# Side-chain swaps in a minibinder for an AraC-type domain

An arginine stands on a strand of the target, its positive charge close to a patch of nonpolar side chains. The target is an AraC-type arabinose-binding/dimerisation domain-containing protein from an Acidobacteriota bacterium, possibly just one domain of it, and the binder is an 85-residue miniprotein. Every structure and binding effect described here is computed, not measured.

Target sequence: MRYYHWDELESVALSGDSLRKFVAGEQVSIVRTETSKGTCMPDRCFPHEAFIVVLEGAWRVRVNGHDVVVGSNQLLHLPPYARHDVESLERTLALEILPEPNASSVALSEVEPIMEDENYLWGV

Starting binder: GKPLKIKVKAKKLGKGEYLFKFESGDREIYVVTVPAGEYIPYFVVDINTKTGAEVLSIYRVPKKDVKSPKKIYLAALKIVLKILQ

The predicted pose of the binder on its target:
Amino acid sequence: MRYYHWDELESVALSGDSLRKFVAGEQVSIVRTETSKGTCMPDRCFPHEAFIVVLEGAWRVRVNGHDVVVGSNQLLHLPPYARHDVESLERTLALEILPEPNASSVALSEVEPIMEDENYLWGV
Amino acid sequence: GKPLKIKVKAKKLGKGEYLFKFESGDREIYVVTVPAGEYIPYFVVDINTKTGAEVLSIYRVPKKDVKSPKKIYLAALKIVLKILQ
């Protein structure tokens, strides 16, 4: 059993205007995504199904030309590979609930990447 | 083999938590690892920098296969190379 408090988890700022926190269970993972009003995340998808649960605020989610507004205490199910656009209608906190990933099966190959020294803070 | 040039940056987020950023062409691929049980989850956020399009996927790597920071990085690199092919 593991206990979490969202405020104690590390926040990751990605390219664009979203802050994400990542929690993994044994069969389910949760990503908490915070977006500011007016943030757009175009053409997103997951290679698996997902539930999007809005805790605060609202996202406008467009799938196949149809808009759905997901507000506080509402949720949306997305089938695998459903491409969707997201527009943040106000400051929004959303949970993205994701199934157990497949076990990694990556073909081994030799690769010599060019590495830079890595002592910087990521994101902002 | 022939070297593949990928720019990579890494940051330790906390105990057992890493963030890797891989840059190749118009792709920025972020890999976040978090502590877990017998498997280490690899959250992969693959962003097309021209369009903003995003694919979020999750991989699990047996903890026994990634017992050091270097091995954690190498598994992330293998996942990214598979995505880029």

Each variant makes one swap in the parent, meaning the best binder so far.

## 1. L56D

Binder L56, on strand 5, shares a backbone hydrogen bond with target C45 and rests against F46 and L98. Rate L56D: is it predicted to help, hurt or be neutral?

Prediction: Neutral, so the starting design remains the parent. Aspartate keeps the backbone bond and target F46, loses L98 and forms a salt bridge with R20. Nearby, binder E54 settles against target R44 while binder V55 leaves C45. The new charge pair may offset the lost nonpolar contact.

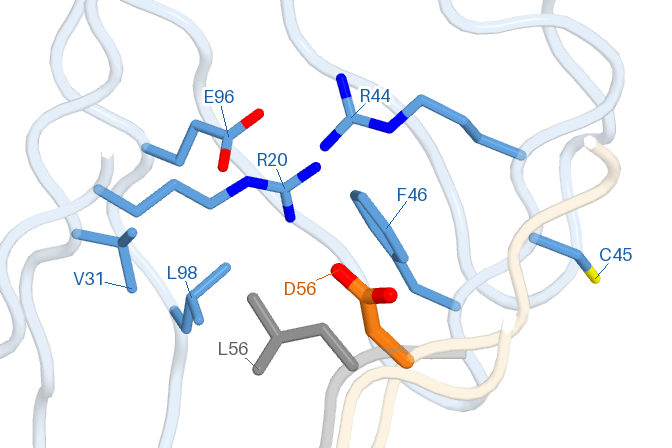
L56D, with the old side chain in gray, the new one in orange and target residues, including R20, C45, F46 and L98, in blue. The close-ups each come from a single predicted structure, whose polar contacts are dashed; a bond that most other predictions lack is treated as absent in the text.

## 2. T51V

Binder T51 sits in a loop and only grazes target P42. Relative to the parent, would T51V be expected to raise or lower binding?

Prediction: Lower it, most likely, so threonine stays. Valine makes no lasting contact with the target. The loop may benefit from threonine's hydroxyl, but the contacts do not explain the loss.

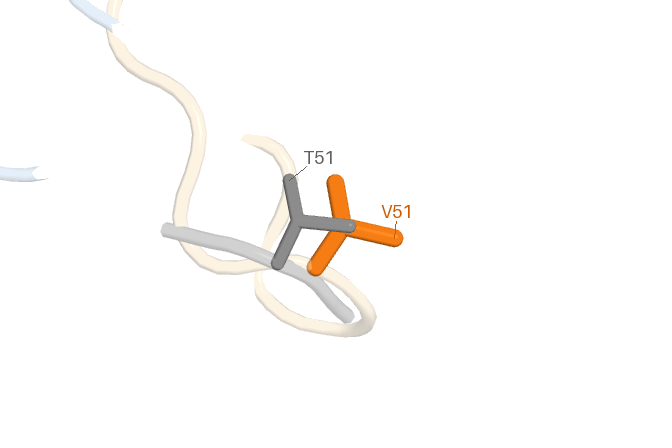
T51V, with no target residue near enough to be drawn.

## 3. V45A

Binder V45, on strand 4, lies against target L14. Is the V45A variant modelled as a weaker or stronger partner?

Prediction: Apparently neither, and the parent stands. Alanine hardly reaches L14, and binder E54 loses its salt bridge with target R44. Neither interaction seems essential.

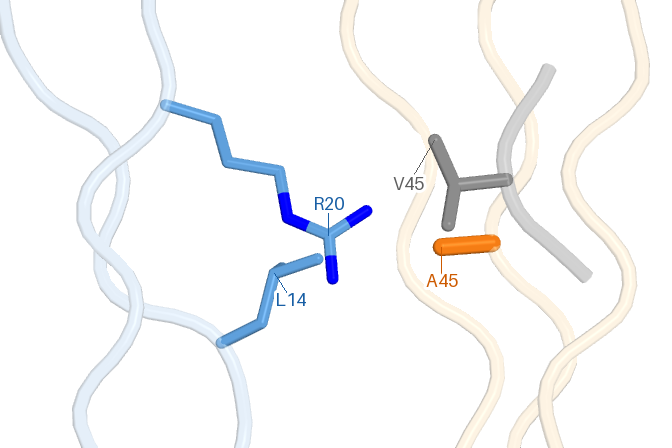
V45A beside target L14 and R20.

## 4. K78R

Binder K78, on the helix, leans on target L108. Rate the predicted effect of K78R: helpful, harmful or neutral?

Prediction: Neutral, and the swap is set aside. Arginine meets the same leucine, probably because both side chains offer a long hydrocarbon stem beneath their charge.

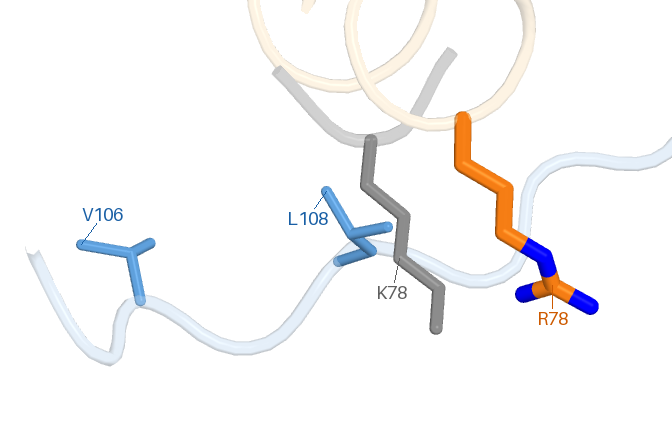
K78R with target V106 and L108.

## 5. E54R

Binder E54, on strand 5, forms salt bridges with target R20 and R44, and its backbone hydrogen-bonds to those of D43 and C45. Would E54R be expected to raise or lower binding?

Prediction: Lower it, most likely by a wide margin. Glutamate stays. The variant cannot be placed reliably on the target, so its contacts are unknown. A positive side chain facing the target's arginines plausibly turns attraction into repulsion.

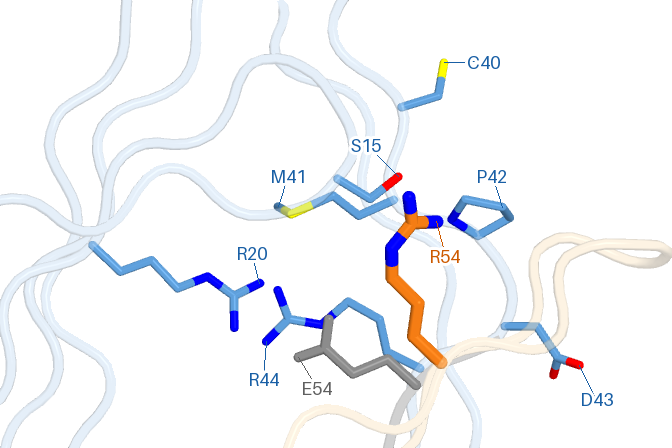
E54R among target residues including R20, D43 and R44.

## 6. K82R

Binder K82, near the end of the helix, has no persistent contact with the target. Is the K82R variant a weaker or stronger predicted partner?

Prediction: Apparently neither, so lysine remains. Arginine does not engage the target either, and keeping the same charge at an unengaged position presumably changes little.

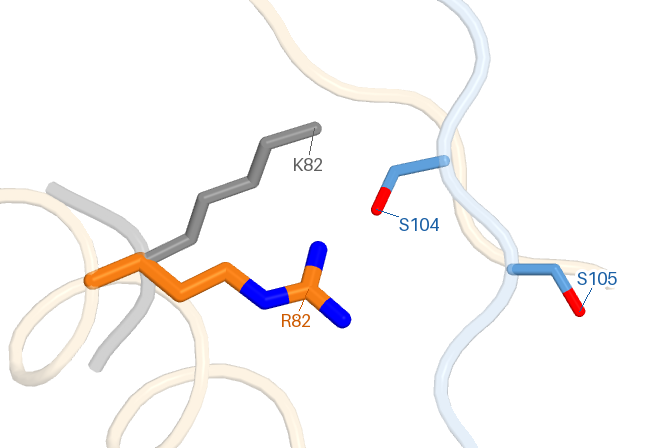
K82R near target S104 and S105.

## 7. E28I

Binder E28, on strand 3, hydrogen-bonds to target S15. Rate E28I: is it expected to help, hurt or be neutral?

Prediction: It hurts and is dropped. Isoleucine's side chain cannot form that bond and finds no other stable contact. The binder shifts, and its V55 comes away from target C45. The lost polar contact, the shift or both may be responsible.

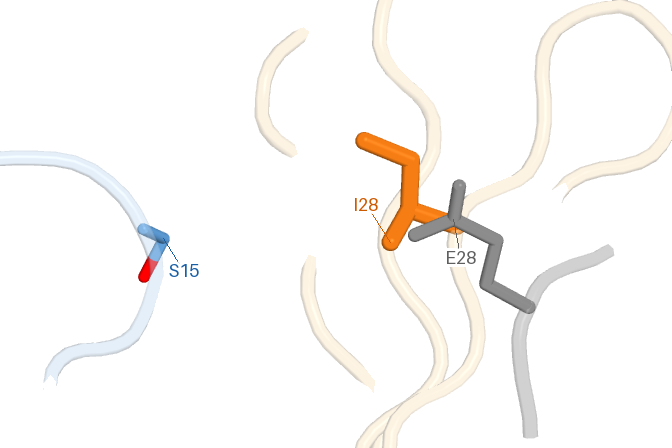
E28I beside target S15.

## 8. F43M

Binder F43, on strand 4, nestles among target F22, A24, S29 and V31. Relative to the parent, would F43M be expected to raise or lower binding?

Prediction: Lower it sharply, most likely, so phenylalanine is retained. No dependable bound arrangement emerges. Methionine is also nonpolar, which suggests that this patch needs the breadth and rigidity of a ring as well as hydrophobicity.

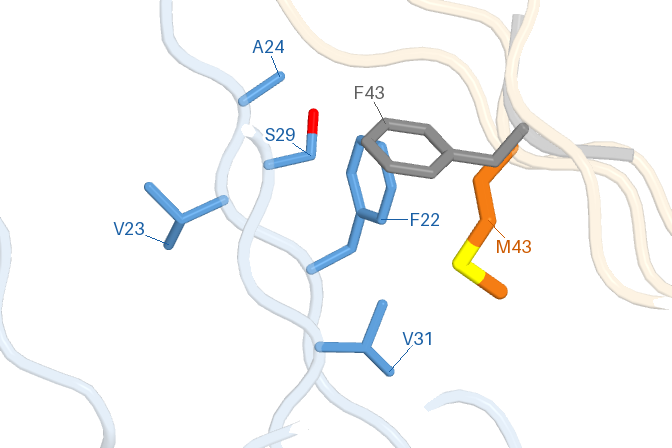
F43M with target F22, V23, A24, S29 and V31.

## 9. L56T

The parent still has L56, touching target F46 and L98 and bonded through its backbone to C45. Is the L56T variant modelled as a weaker or stronger partner?

Prediction: Apparently neither, and leucine stays. Threonine holds the backbone bond and F46 but gives up L98. Since aspartate is tolerated too, the backbone pairing probably matters more here than the side chain does.

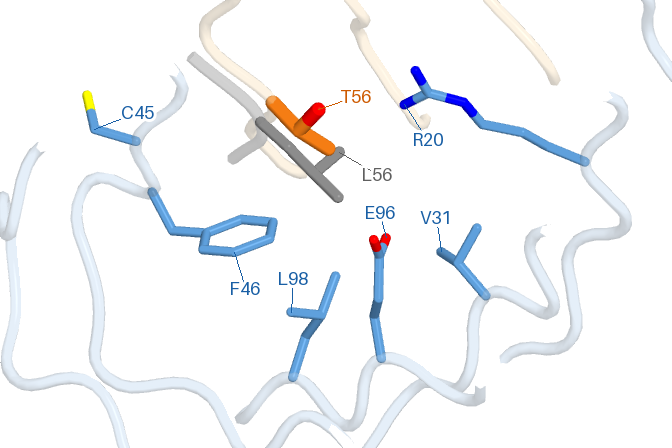
L56T among target residues including C45, F46 and L98.

## 10. Y30G

Binder Y30, on strand 3, rests on target L14. Rate the predicted effect of Y30G: helpful, harmful or neutral?

Prediction: Very harmful, so tyrosine stays. The binder's position on the target becomes uncertain. Glycine leaves no side chain to cover L14, and its flexibility may also unsettle the strand. This variant cannot separate those effects.

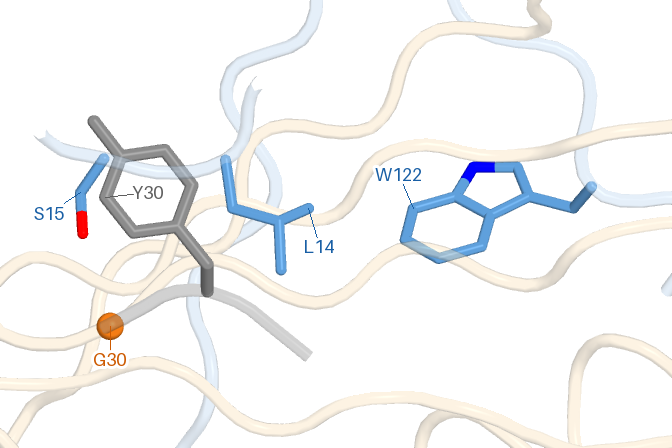
Y30G with target L14, S15 and W122.

## 11. Y73F

Binder Y73, on the helix, makes no consistent target contact in the parent. Would Y73F be expected to raise or lower binding?

Prediction: Neither; it would likely leave binding unchanged, and the parent stands. Phenylalanine is similarly unengaged, so the hydroxyl appears dispensable in this setting.

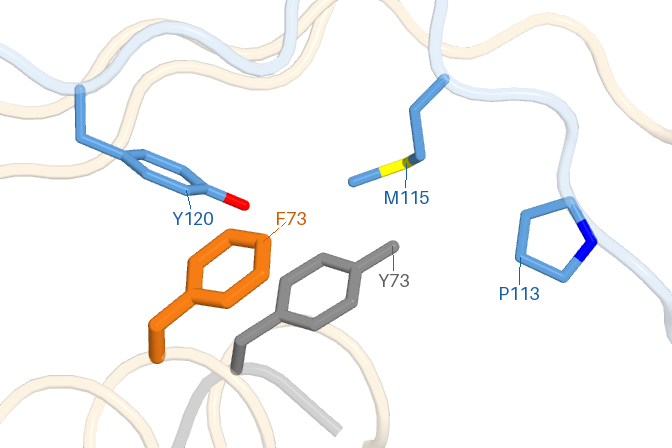
Y73F near target P113, M115 and Y120.

## 12. A36V

Binder A36, on strand 3, just brushes target R2. Is the A36V variant a weaker or stronger predicted partner?

Prediction: Apparently neither, so alanine remains. Valine reaches target A24, while binder V55 loses touch with target C45. These changes may cancel, or each may be too small to matter.

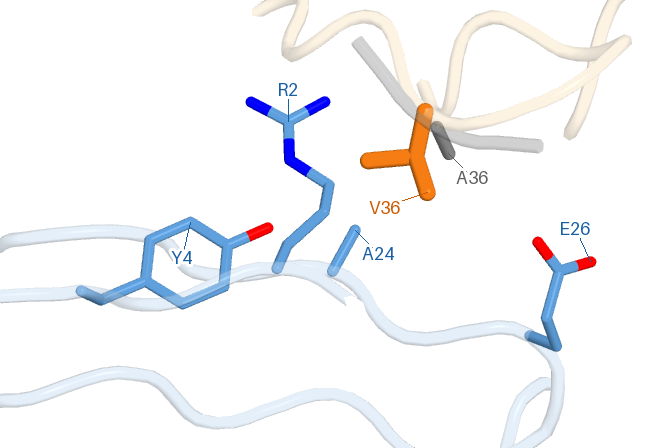
A36V with target R2, Y4, A24 and E26.

## 13. E54Y

Binder E54 pairs its charge with target R20 and R44, and its backbone with D43 and C45. Rate E54Y: is it predicted to help, hurt or be neutral?

Prediction: It hurts greatly and is discarded. The modelled complex is too uncertain to show contacts. Tyrosine is uncharged, so repulsion alone cannot explain both swaps at this position. Each removes the negative charge and adds bulk, and either change could be the shared cause.

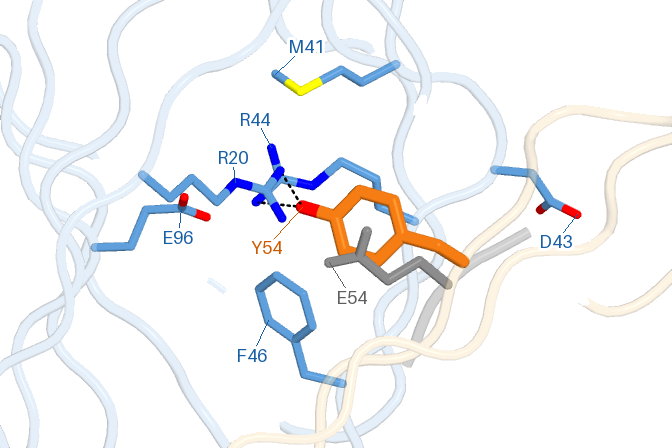
E54Y among target residues including R20, D43, R44 and F46.

## 14. P41K

Binder P41, on strand 4, touches target A24. Relative to the parent, would P41K be expected to raise or lower binding?

Prediction: Raise it, most likely, and this variant becomes the parent. Lysine keeps the A24 contact, hydrogen-bonds to the backbone of target G25 and forms a salt bridge with E100. The binder shifts, bringing its V34 and A36 against A24 and taking its V55 away from C45. Lysine seems to suit a spot where its stem can cover nonpolar surface while its amine reaches polar partners, though the shift may also contribute.

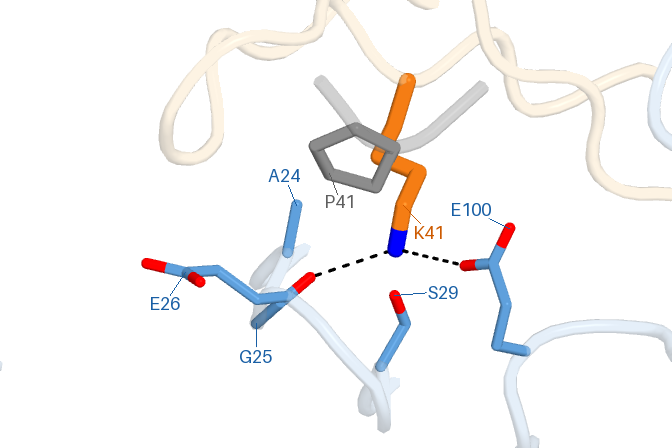
P41K with target A24, G25, E26, S29 and E100.

## 15. V32W

In the new parent, binder V32 on strand 3 fits against target V12 and F22. Is the V32W variant modelled as a weaker or stronger partner?

Prediction: Much weaker, it appears, so valine stays. Tryptophan still touches V12 and F22 and also reaches target E10, so the contacts alone do not explain the drop. Its large ring may crowd a place that valine already fills well.

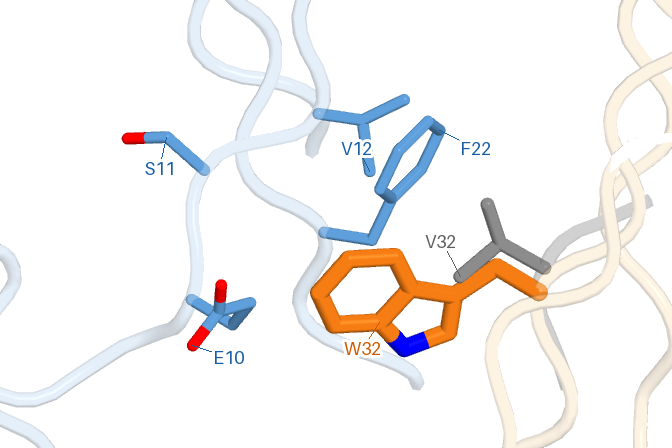
V32W beside target E10, S11, V12 and F22.

## 16. V34I

Binder V34, also on strand 3, meets target A24 in the parent. Rate the predicted effect of V34I: helpful, harmful or neutral?

Prediction: Helpful, and it joins P41K in the parent. Isoleucine keeps A24 and extends to target F22. Farther off, binder K78 gains contact with target V106 and a hydrogen bond to the backbone of A107. The extra carbon may fill a small gap while preserving the branched shape that strands favor, and the helix contacts may add to the gain.

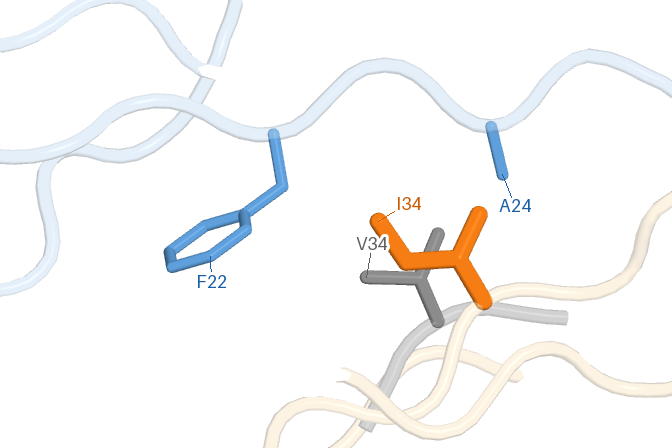
V34I with target F22 and A24.

## 17. K5Y

Binder K5, on strand 1, has no regular partner on the target. Would K5Y be expected to raise or lower binding?

Prediction: Neither; binding would likely stay as it is, and the swap is not kept. Tyrosine finds no lasting contact either, which probably explains why the ring adds nothing.

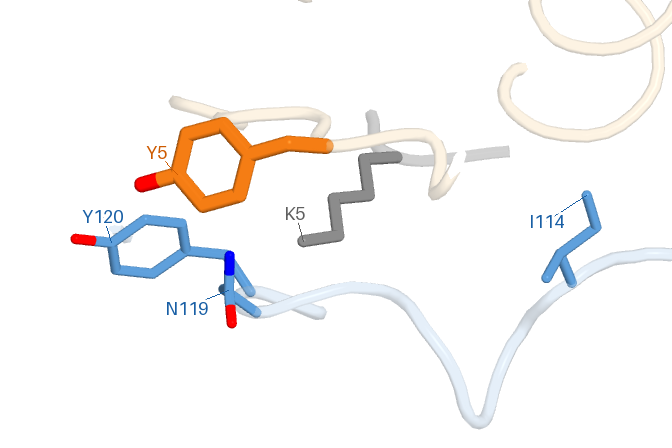
K5Y near target I114, N119 and Y120.

## The resulting design

The best design carries P41K and V34I. It is predicted to be a far better partner than the starting binder, and its interface is modelled with confidence.

Final binder: GKPLKIKVKAKKLGKGEYLFKFESGDREIYVVTIPAGEYIKYFVVDINTKTGAEVLSIYRVPKKDVKSPKKIYLAALKIVLKILQ

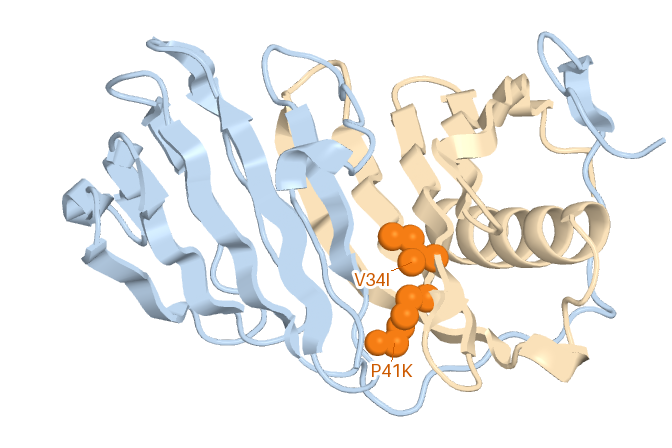
The whole final complex, with the target in pale blue, the binder in pale orange and the side chains from P41K and V34I as orange spheres.

## What this target wants from a binder

The predictions favor closely fitted nonpolar side chains over target V12, L14, F22, A24 and V31. On the binder, that means phenylalanine at 43, tyrosine at 30, a compact valine at 32 and the slightly longer isoleucine at 34.

They also favor complementary charges: binder E54 facing target R20 and R44, and binder K41 reaching target E100 and the G25 backbone. Binder strand 5 pairs with the backbone of target D43 and C45, and position 56 accepts aspartate or threonine with its backbone bond intact. The swaps tried at binder positions 5, 36, 45, 73, 78 and 82 make little predicted difference.

The changes to avoid most, by these predictions, are arginine or tyrosine at binder position 54, methionine at 43, glycine at 30 and tryptophan at 32. Nonpolar swaps at binder E28 and T51 carry smaller costs, so these are best left polar, although neither is a steady contact in the final complex.